The target is a bacterial protein containing an RNA polymerase sigma factor 70 region 4 type 2 domain. Its binding site is mostly helical, a hydrophobic patch with charged residues around it. All structures and binding effects described here are model predictions, not experimental findings.

Target sequence: MMVETLQRFIAEELTDRQREAMVAVMFEGMPLEEAARRMDTNRNALYKLLHDARKKLKKRIEAEDLSPGEVLEAIGEG

Starting nanobody: EVQLVESGGGLVKPGGSLRLSCAASGFKGRVLASFWFRQAPGKEREFVSAIPRSGRTKYADSVKGRFTISRDNAKNSLYLQMNSLRAEDTAVYYCVTLELYSRELRTYWGQGTLVTVSS

Modelled complex:
Amino acid sequence: MMVETLQRFIAEELTDRQREAMVAVMFEGMPLEEAARRMDTNRNALYKLLHDARKKLKKRIEAEDLSPGEVLEAIGEG
Amino acid sequence: EVQLVESGGGLVKPGGSLRLSCAASGFKGRVLASFWFRQAPGKEREFVSAIPRSGRTKYADSVKGRFTISRDNAKNSLYLQMNSLRAEDTAVYYCVTLELYSRELRTYWGQGTLVTVSS
């Protein structure tokens, strides 16, 4: 899976809030508590936003019969 | 204009080492992640390694333990140290960057640098 494909799926599948959460936590590495404060939410709600975002991306990747997300795992998975 | 310029490719014998560099300029926003991809003759481009802004590096299984990605933010440079090179590592290697600017994600590719691993 190419980086442009991930970029496109992020733009097409995620809400603005989900994208904001993904950028803060997965790309920037911001701790969940800090990201939640900046987004005016709480840790549990933020965790759900990230979970739902990853689920949407995984579903889209599978729907297009693409190889799994080494790129997706590389940008945000610990 | 964003420019990514790779260098350091060449001919090396199996078991040898090379260090690739990528000089970057022209970004207007934040670099969220940088990557190395490669394309062997007759094959699709494939993921090699990533370093997101968080610093949590990732590697393709085929290169784990042999390749190391790093960056120098002061020089706007990305590196790939390649050790214990094998014939199957022969490919054009590409520097790739994901930028966030004005809430938009943008992907940029360098021109590539050729690595040939041959006896």

Numbering runs sequentially along each chain rather than by an antibody scheme. The starting nanobody is the first working design. Its F35 rests on target V3 and V71, while its L32, A33 and L98 meet target F27. Binder R30 and R53 form salt bridges with target E28, and the framework covers target M2, E4 and E70.

## Mutant 1: L98W/R103P

In this model, L98W/R103P appears to leave the nanobody far worse at binding the target. In CDR3, L98 originally lies against target V3 and F27, and R103 grazes target R19. The mutant cannot be placed reliably, so no contacts show whether the added bulk or the stiffer backbone is responsible. The pair is dropped.

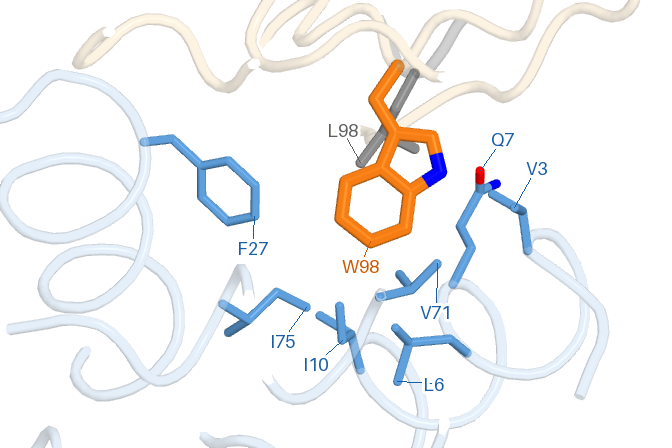
L98W among target V3, I10, F27 and V71, with the old side chain gray, the new one orange and the target's residues blue. Here and below, any dashes link polar atoms that lie close in one sampled model; the discussion ignores those that don't recur across predictions.

## Mutant 2: R53F/R56T

Here R53F/R56T is examined, and predicted binding is greatly diminished. In CDR2, R53 pairs with target E28, while R56 only brushes target A74 and G78. No dependable pose emerges. Phenylalanine cannot form the salt bridge, and removing positive charge near an acidic surface may be costly. Both arginines stay.

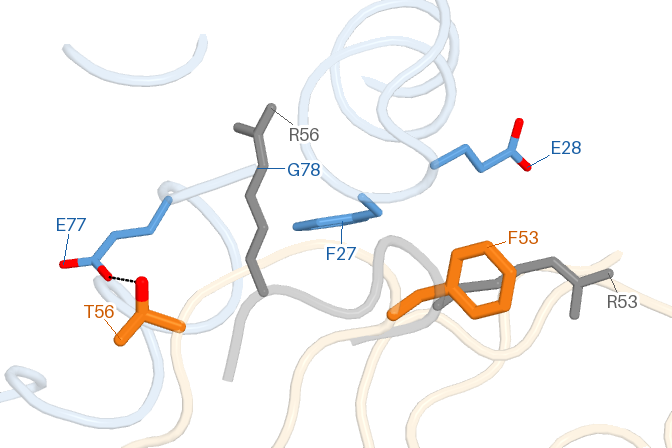
R53F/R56T beside target F27, E28, E77 and G78.

## Mutant 3: L32F/L98D

The prediction for L32F/L98D: probably a much worse binder. L32 in CDR1 and L98 in CDR3 both lean on target F27 beforehand, and the mutant's placement is uncertain. Burying aspartate against a nonpolar surface is a plausible penalty, though the larger ring at 32 could also interfere. Neither is kept.

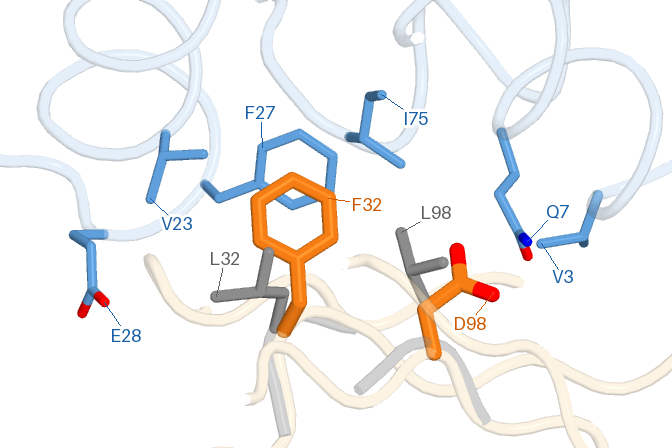
L32F/L98D laid onto the earlier pose, near target V3, V23, F27 and E28.

## Mutant 4: K58Y/T107H

It would seem that K58Y/T107H leaves predicted affinity far lower. K58 in CDR2 lies along target E73 and A74, and T107 in CDR3 hydrogen-bonds to target Q7 through both backbone and side chain. Without a trustworthy mutant pose, lost charge and disturbed hydrogen bonds remain guesses. The starting design stands.

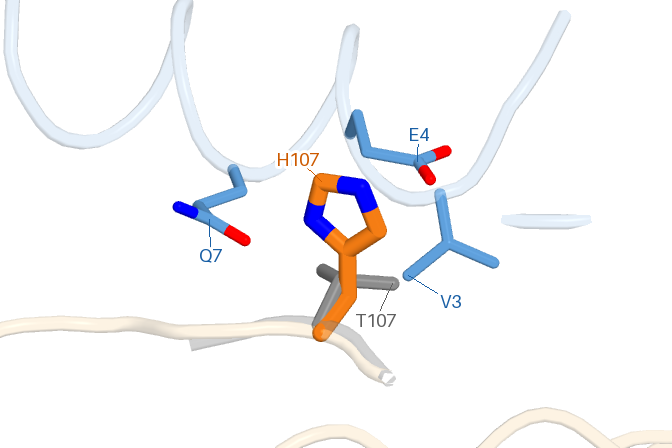
T107H overlaid on the earlier pose, with target V3, E4 and Q7.

## Mutant 5: P52L/L98W

In this model, P52L/L98W appears to make the nanobody far better at binding. Where L98 meets target V3 and F27, tryptophan also reaches L6, Q7, I10 and V71. In CDR2, leucine turns the glancing contact of P52 into packing against target F27 and I75. Both substitutions plausibly fill the hydrophobic patch more completely, and the pair enters the working design.

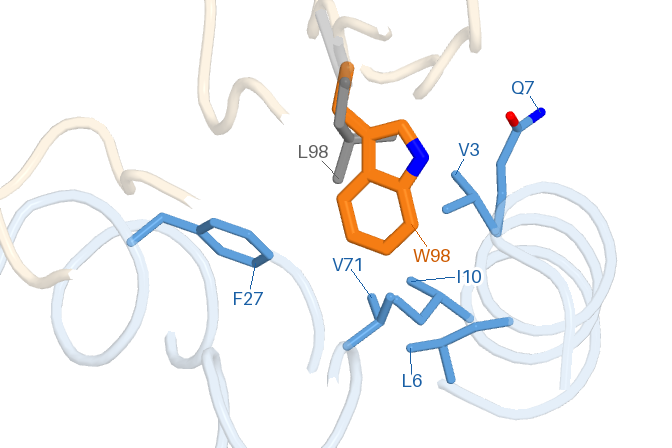
L98W amid target V3, L6, Q7, I10, F27 and V71.

## Mutant 6: L32V/L100Y

With L32V/L100Y, modelled binding is enhanced. Binder position 32 keeps target F27 and trades V23 for E28. In CDR3, Y100 retains target V23 and extends to R19, whose long side chain can suit an aromatic ring. The backbones of binder R53 and R103 gain hydrogen bonds to target F27 and R19, respectively, although binder A33 and L52 leave F27. Both substitutions are carried forward.

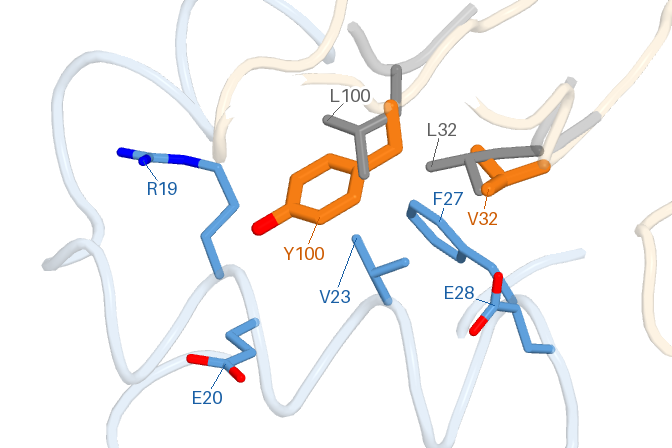
L32V/L100Y with target R19, V23, F27 and E28.

## Mutant 7: A50M/Y100E

A50M/Y100E probably gives a much worse binder, by prediction. M50 in CDR2 adds packing against target V71 and A74, but binder W98 loses V71, perhaps through crowding. E100 keeps target V23 yet loses R19 despite the opposite charge, and nearby target E20 may repel it. The working design is unchanged.

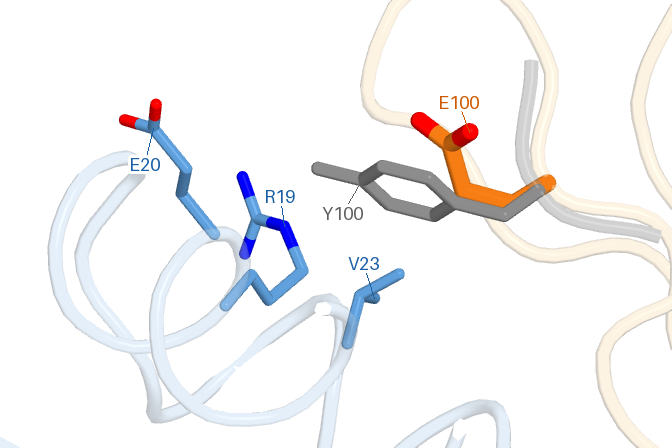
Y100E next to target R19, E20 and V23.

## Mutant 8: K58A/W98D

K58A/W98D would seem to leave computed affinity far lower. Alanine removes the salt bridge from binder K58 to target E73, and aspartate replaces the large ring at the hydrophobic center. No reliable complex is found, as with the earlier aspartate at 98. Charge there is a likely liability, and the pair is set aside.

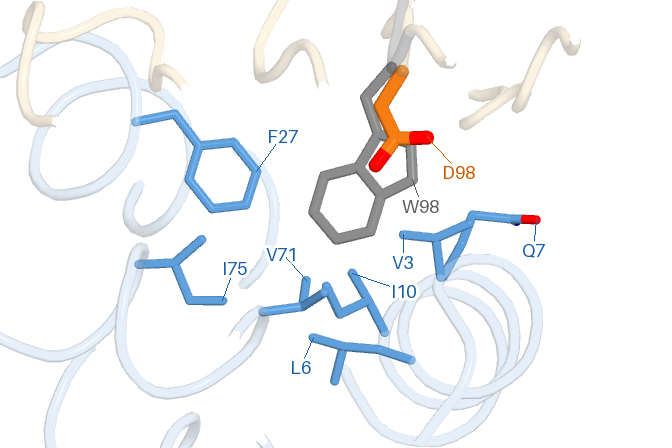
W98D superimposed on the earlier pose, among target V3, I10, F27 and V71.

## Mutant 9: F35Y/L52Y

In this model, F35Y/L52Y appears to weaken binding severely. In CDR1, Y35 abandons target V3 and V71 and hydrogen-bonds to the backbone of A74. Binder Y52 bonds to the target backbone at E73, A74 and G76, while the framework loses packing on target M2 and E70. The new hydroxyls may draw the nanobody out of its hydrophobic seat. Neither is retained.

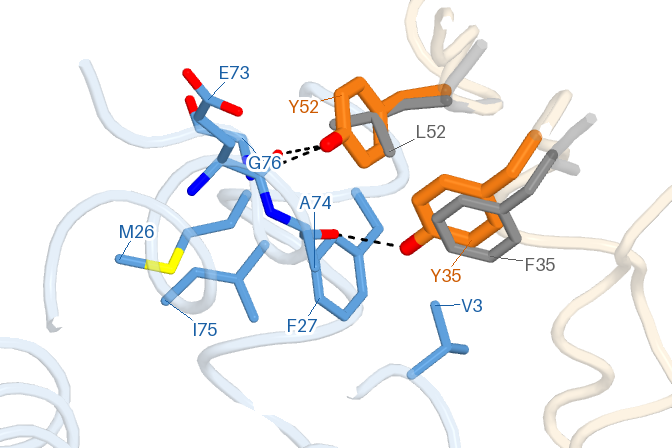
F35Y/L52Y with target V3, F27, E73, A74 and G76.

## Mutant 10: L52A/R103G

Here L52A/R103G is examined, and expected binding is diminished. A52 loses target I75 and only skims F27, although binder W98 picks up I75. G103 preserves the backbone hydrogen bond to target R19 but has no side chain to lay against target D16. Either loss of packing could matter, and the pair is not adopted.

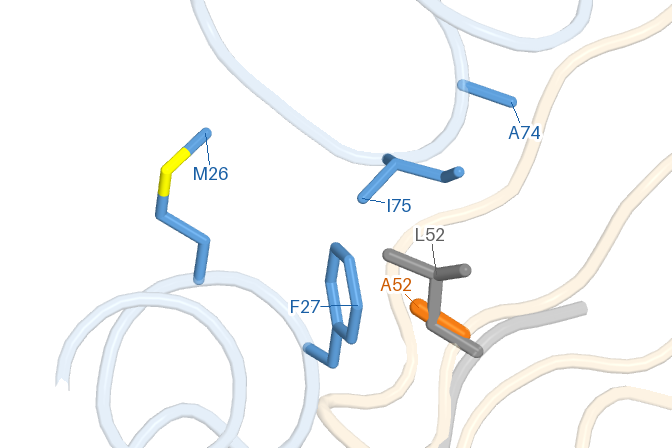
L52A near target M26, F27, A74 and I75.

## Mutant 11: L52A/K58N

The prediction for L52A/K58N: probably a worse binder. This time A52 still touches target I75. N58 hydrogen-bonds to the backbone of target E70 but gives up the salt bridge to E73, and binder W98 exchanges target V71 for I75. Lysine may suit this acidic edge better, though both weaker mutants share L52A. The working design keeps L52 and K58.

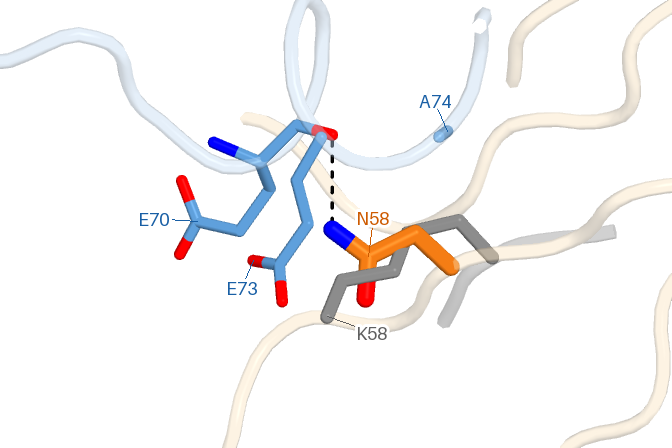
K58N beside target E70, E73 and A74.

## Mutant 12: S54G/Y100W

It would seem that S54G/Y100W leaves predicted affinity about where it was. G54 in CDR2 keeps the backbone hydrogen bond with target F27 but loses E28. W100 holds target R19 and V23 and adds E20, while binder R103 loses its bond to R19. Gains and losses may cancel, and the mutant is not taken forward.

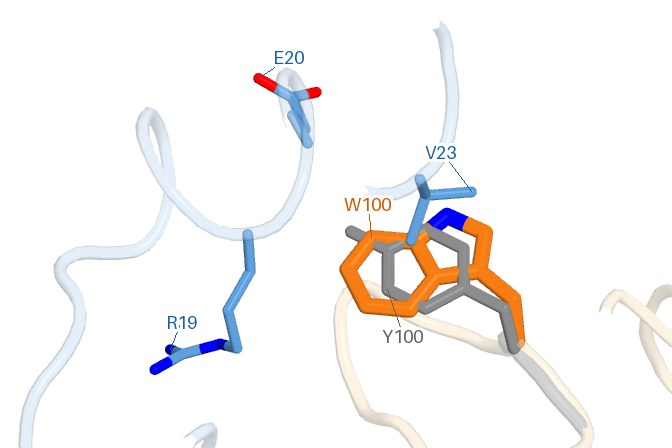
Y100W alongside target R19, E20 and V23.

## Mutant 13: F35M/S54T

In this model, F35M/S54T appears to leave a far poorer binder. M35 still meets target V3 and V71, and T54 retains serine's contacts with target F27 and E28. Binder L105 stops packing against target Q7, but other contacts appear, so the contacts do not explain so large a drop. F35 and S54 remain.

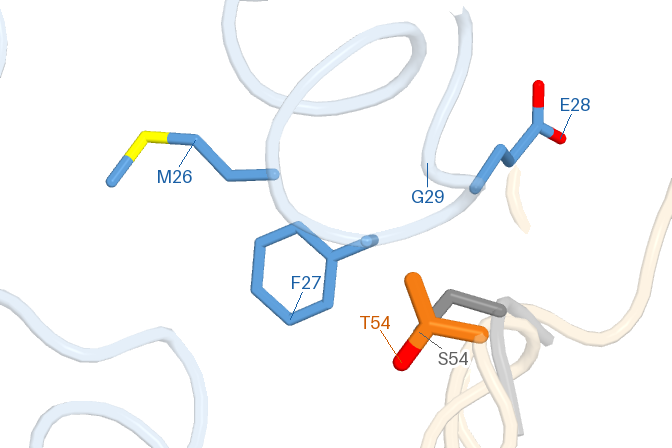
S54T with target M26, F27, E28 and G29.

## Mutant 14: W98L/Y100L

With W98L/Y100L, computed binding is diminished. Both positions return to their starting leucines. L98 keeps only target F27 from tryptophan's broad footprint, and L100 loses target R19 and scarcely reaches V23. This supports the value of large aromatics in CDR3 without separating their contributions, and both rings stay.

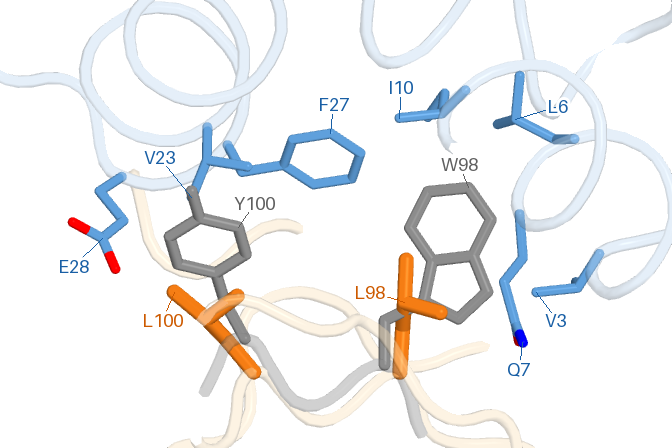
W98L/Y100L among target V3, I10, V23 and F27.

## Mutant 15: R53A/R103L

R53A/R103L is probably a neutral change in predicted binding. A53 still touches target E28 and shares a backbone hydrogen bond with F27. L103 still rests on target D16, its backbone bonded to target R19. These contacts apparently do not need arginine, but the working design stays as it is.

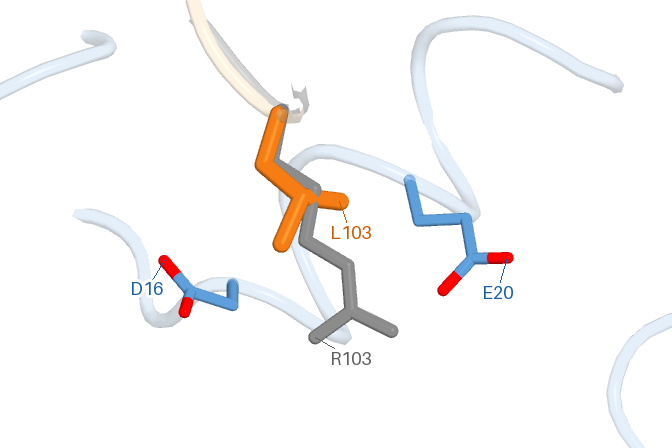
R103L near target D16 and E20.

## Mutant 16: S54M/W98Y

S54M/W98Y would seem to lower modelled affinity. M54 spreads across target F27, E28 and G29. Y98 gains a hydrogen bond to the backbone of target V3 but loses target L6, I10 and V71. A polar bond may be poor compensation for the indole's wider nonpolar surface, although methionine could contribute too. Neither is kept.

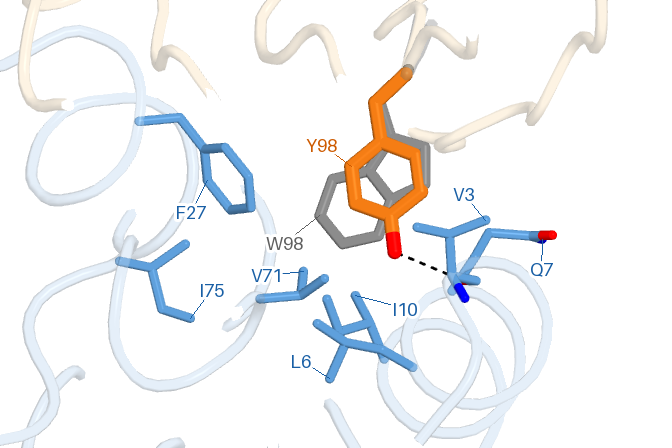
W98Y amid target V3, L6, I10, F27 and V71.

## Mutant 17: T57I/R103P

In this model, T57I/R103P appears to improve binding. Position 57 in CDR2 makes no lasting target contact before or after, and P103 keeps arginine's contacts with target D16 and R19. The gains lie elsewhere: binder V96 meets target V3, binder W98 reaches target I75, and binder T107 hydrogen-bonds to target Q7. Either substitution might steady its loop, and both join the working design. W98 and P103 now coexist despite faring badly in mutant 1, which suggests that the surrounding sequence matters.

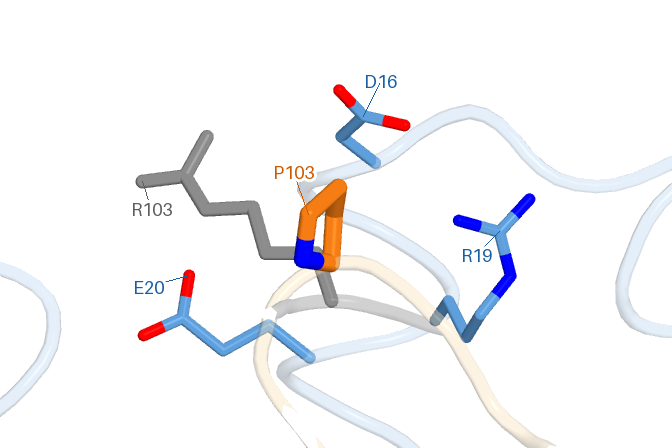
R103P beside target D16, R19 and E20.

## Mutant 18: F35Y/Y100G

Here F35Y/Y100G is examined, and predicted binding is sharply diminished. Glycine removes the ring that covers target R19 and V23, while Y35 adds a hydroxyl where phenylalanine meets target V3 and V71. Either could hurt, and there is no credible pose to distinguish them. The pair is discarded.

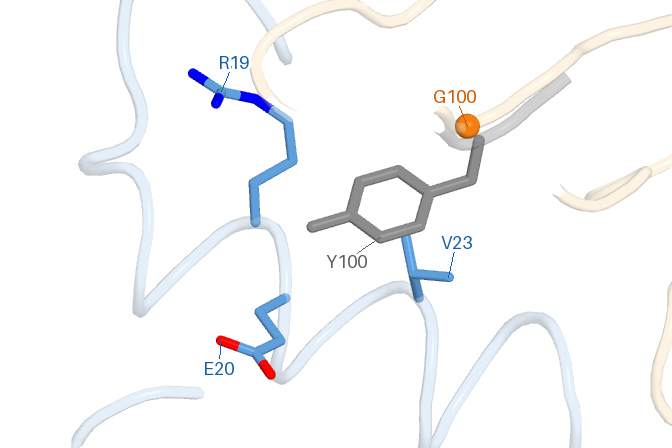
Y100G laid onto the earlier pose, with target R19, E20 and V23.

## The resulting design

The best design is mutant 17, which carries L32V/P52L/T57I/L98W/L100Y/R103P and is predicted to bind far better than the start, with a confidently modelled interface.

Final sequence: EVQLVESGGGLVKPGGSLRLSCAASGFKGRVVASFWFRQAPGKEREFVSAILRSGRIKYADSVKGRFTISRDNAKNSLYLQMNSLRAEDTAVYYCVTWEYYSPELRTYWGQGTLVTVSS

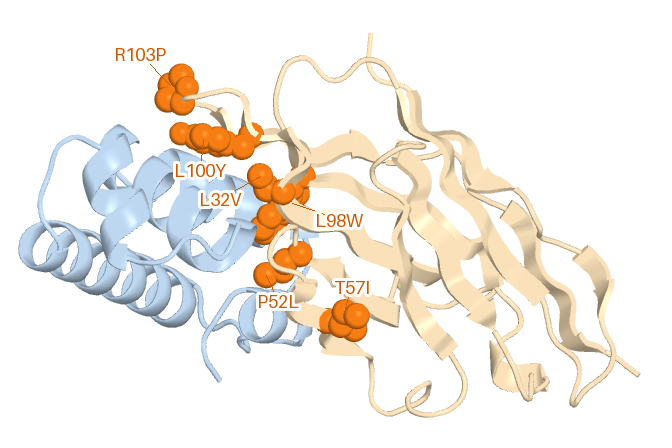
The final complex, with the target pale blue, the binder pale orange and side chains that differ from the start as orange spheres.

## What the target favors

The predictions favor a large hydrophobic ring at binder position 98, where tryptophan spans target V3, L6, Q7, I10, F27, V71 and I75. Around it they favor F35 against target V3 and V71, and L52 against target I75. Binder position 100 does well with tyrosine or tryptophan over target R19 and V23, and K58 complements target E73. Because substitutions come in pairs, these individual preferences are inferences.

Binder positions 53, 54 and 103 hydrogen-bond through their backbones and tolerate some side-chain variation, with P103 favored alongside I57 in the improved background. Binder L105 and T107 hold target Q7. Framework residues F37, R45, F47 and W109 also carry the interface, though none is varied here.

The predictions argue against acidic residues at binder positions 98 and 100, smaller side chains at those positions, alanine or tyrosine at 52, and replacing F35 or K58. They also disfavor trading hydrophobic coverage for extra hydrogen bonds, as in the mutants with tyrosine at 35 or 98.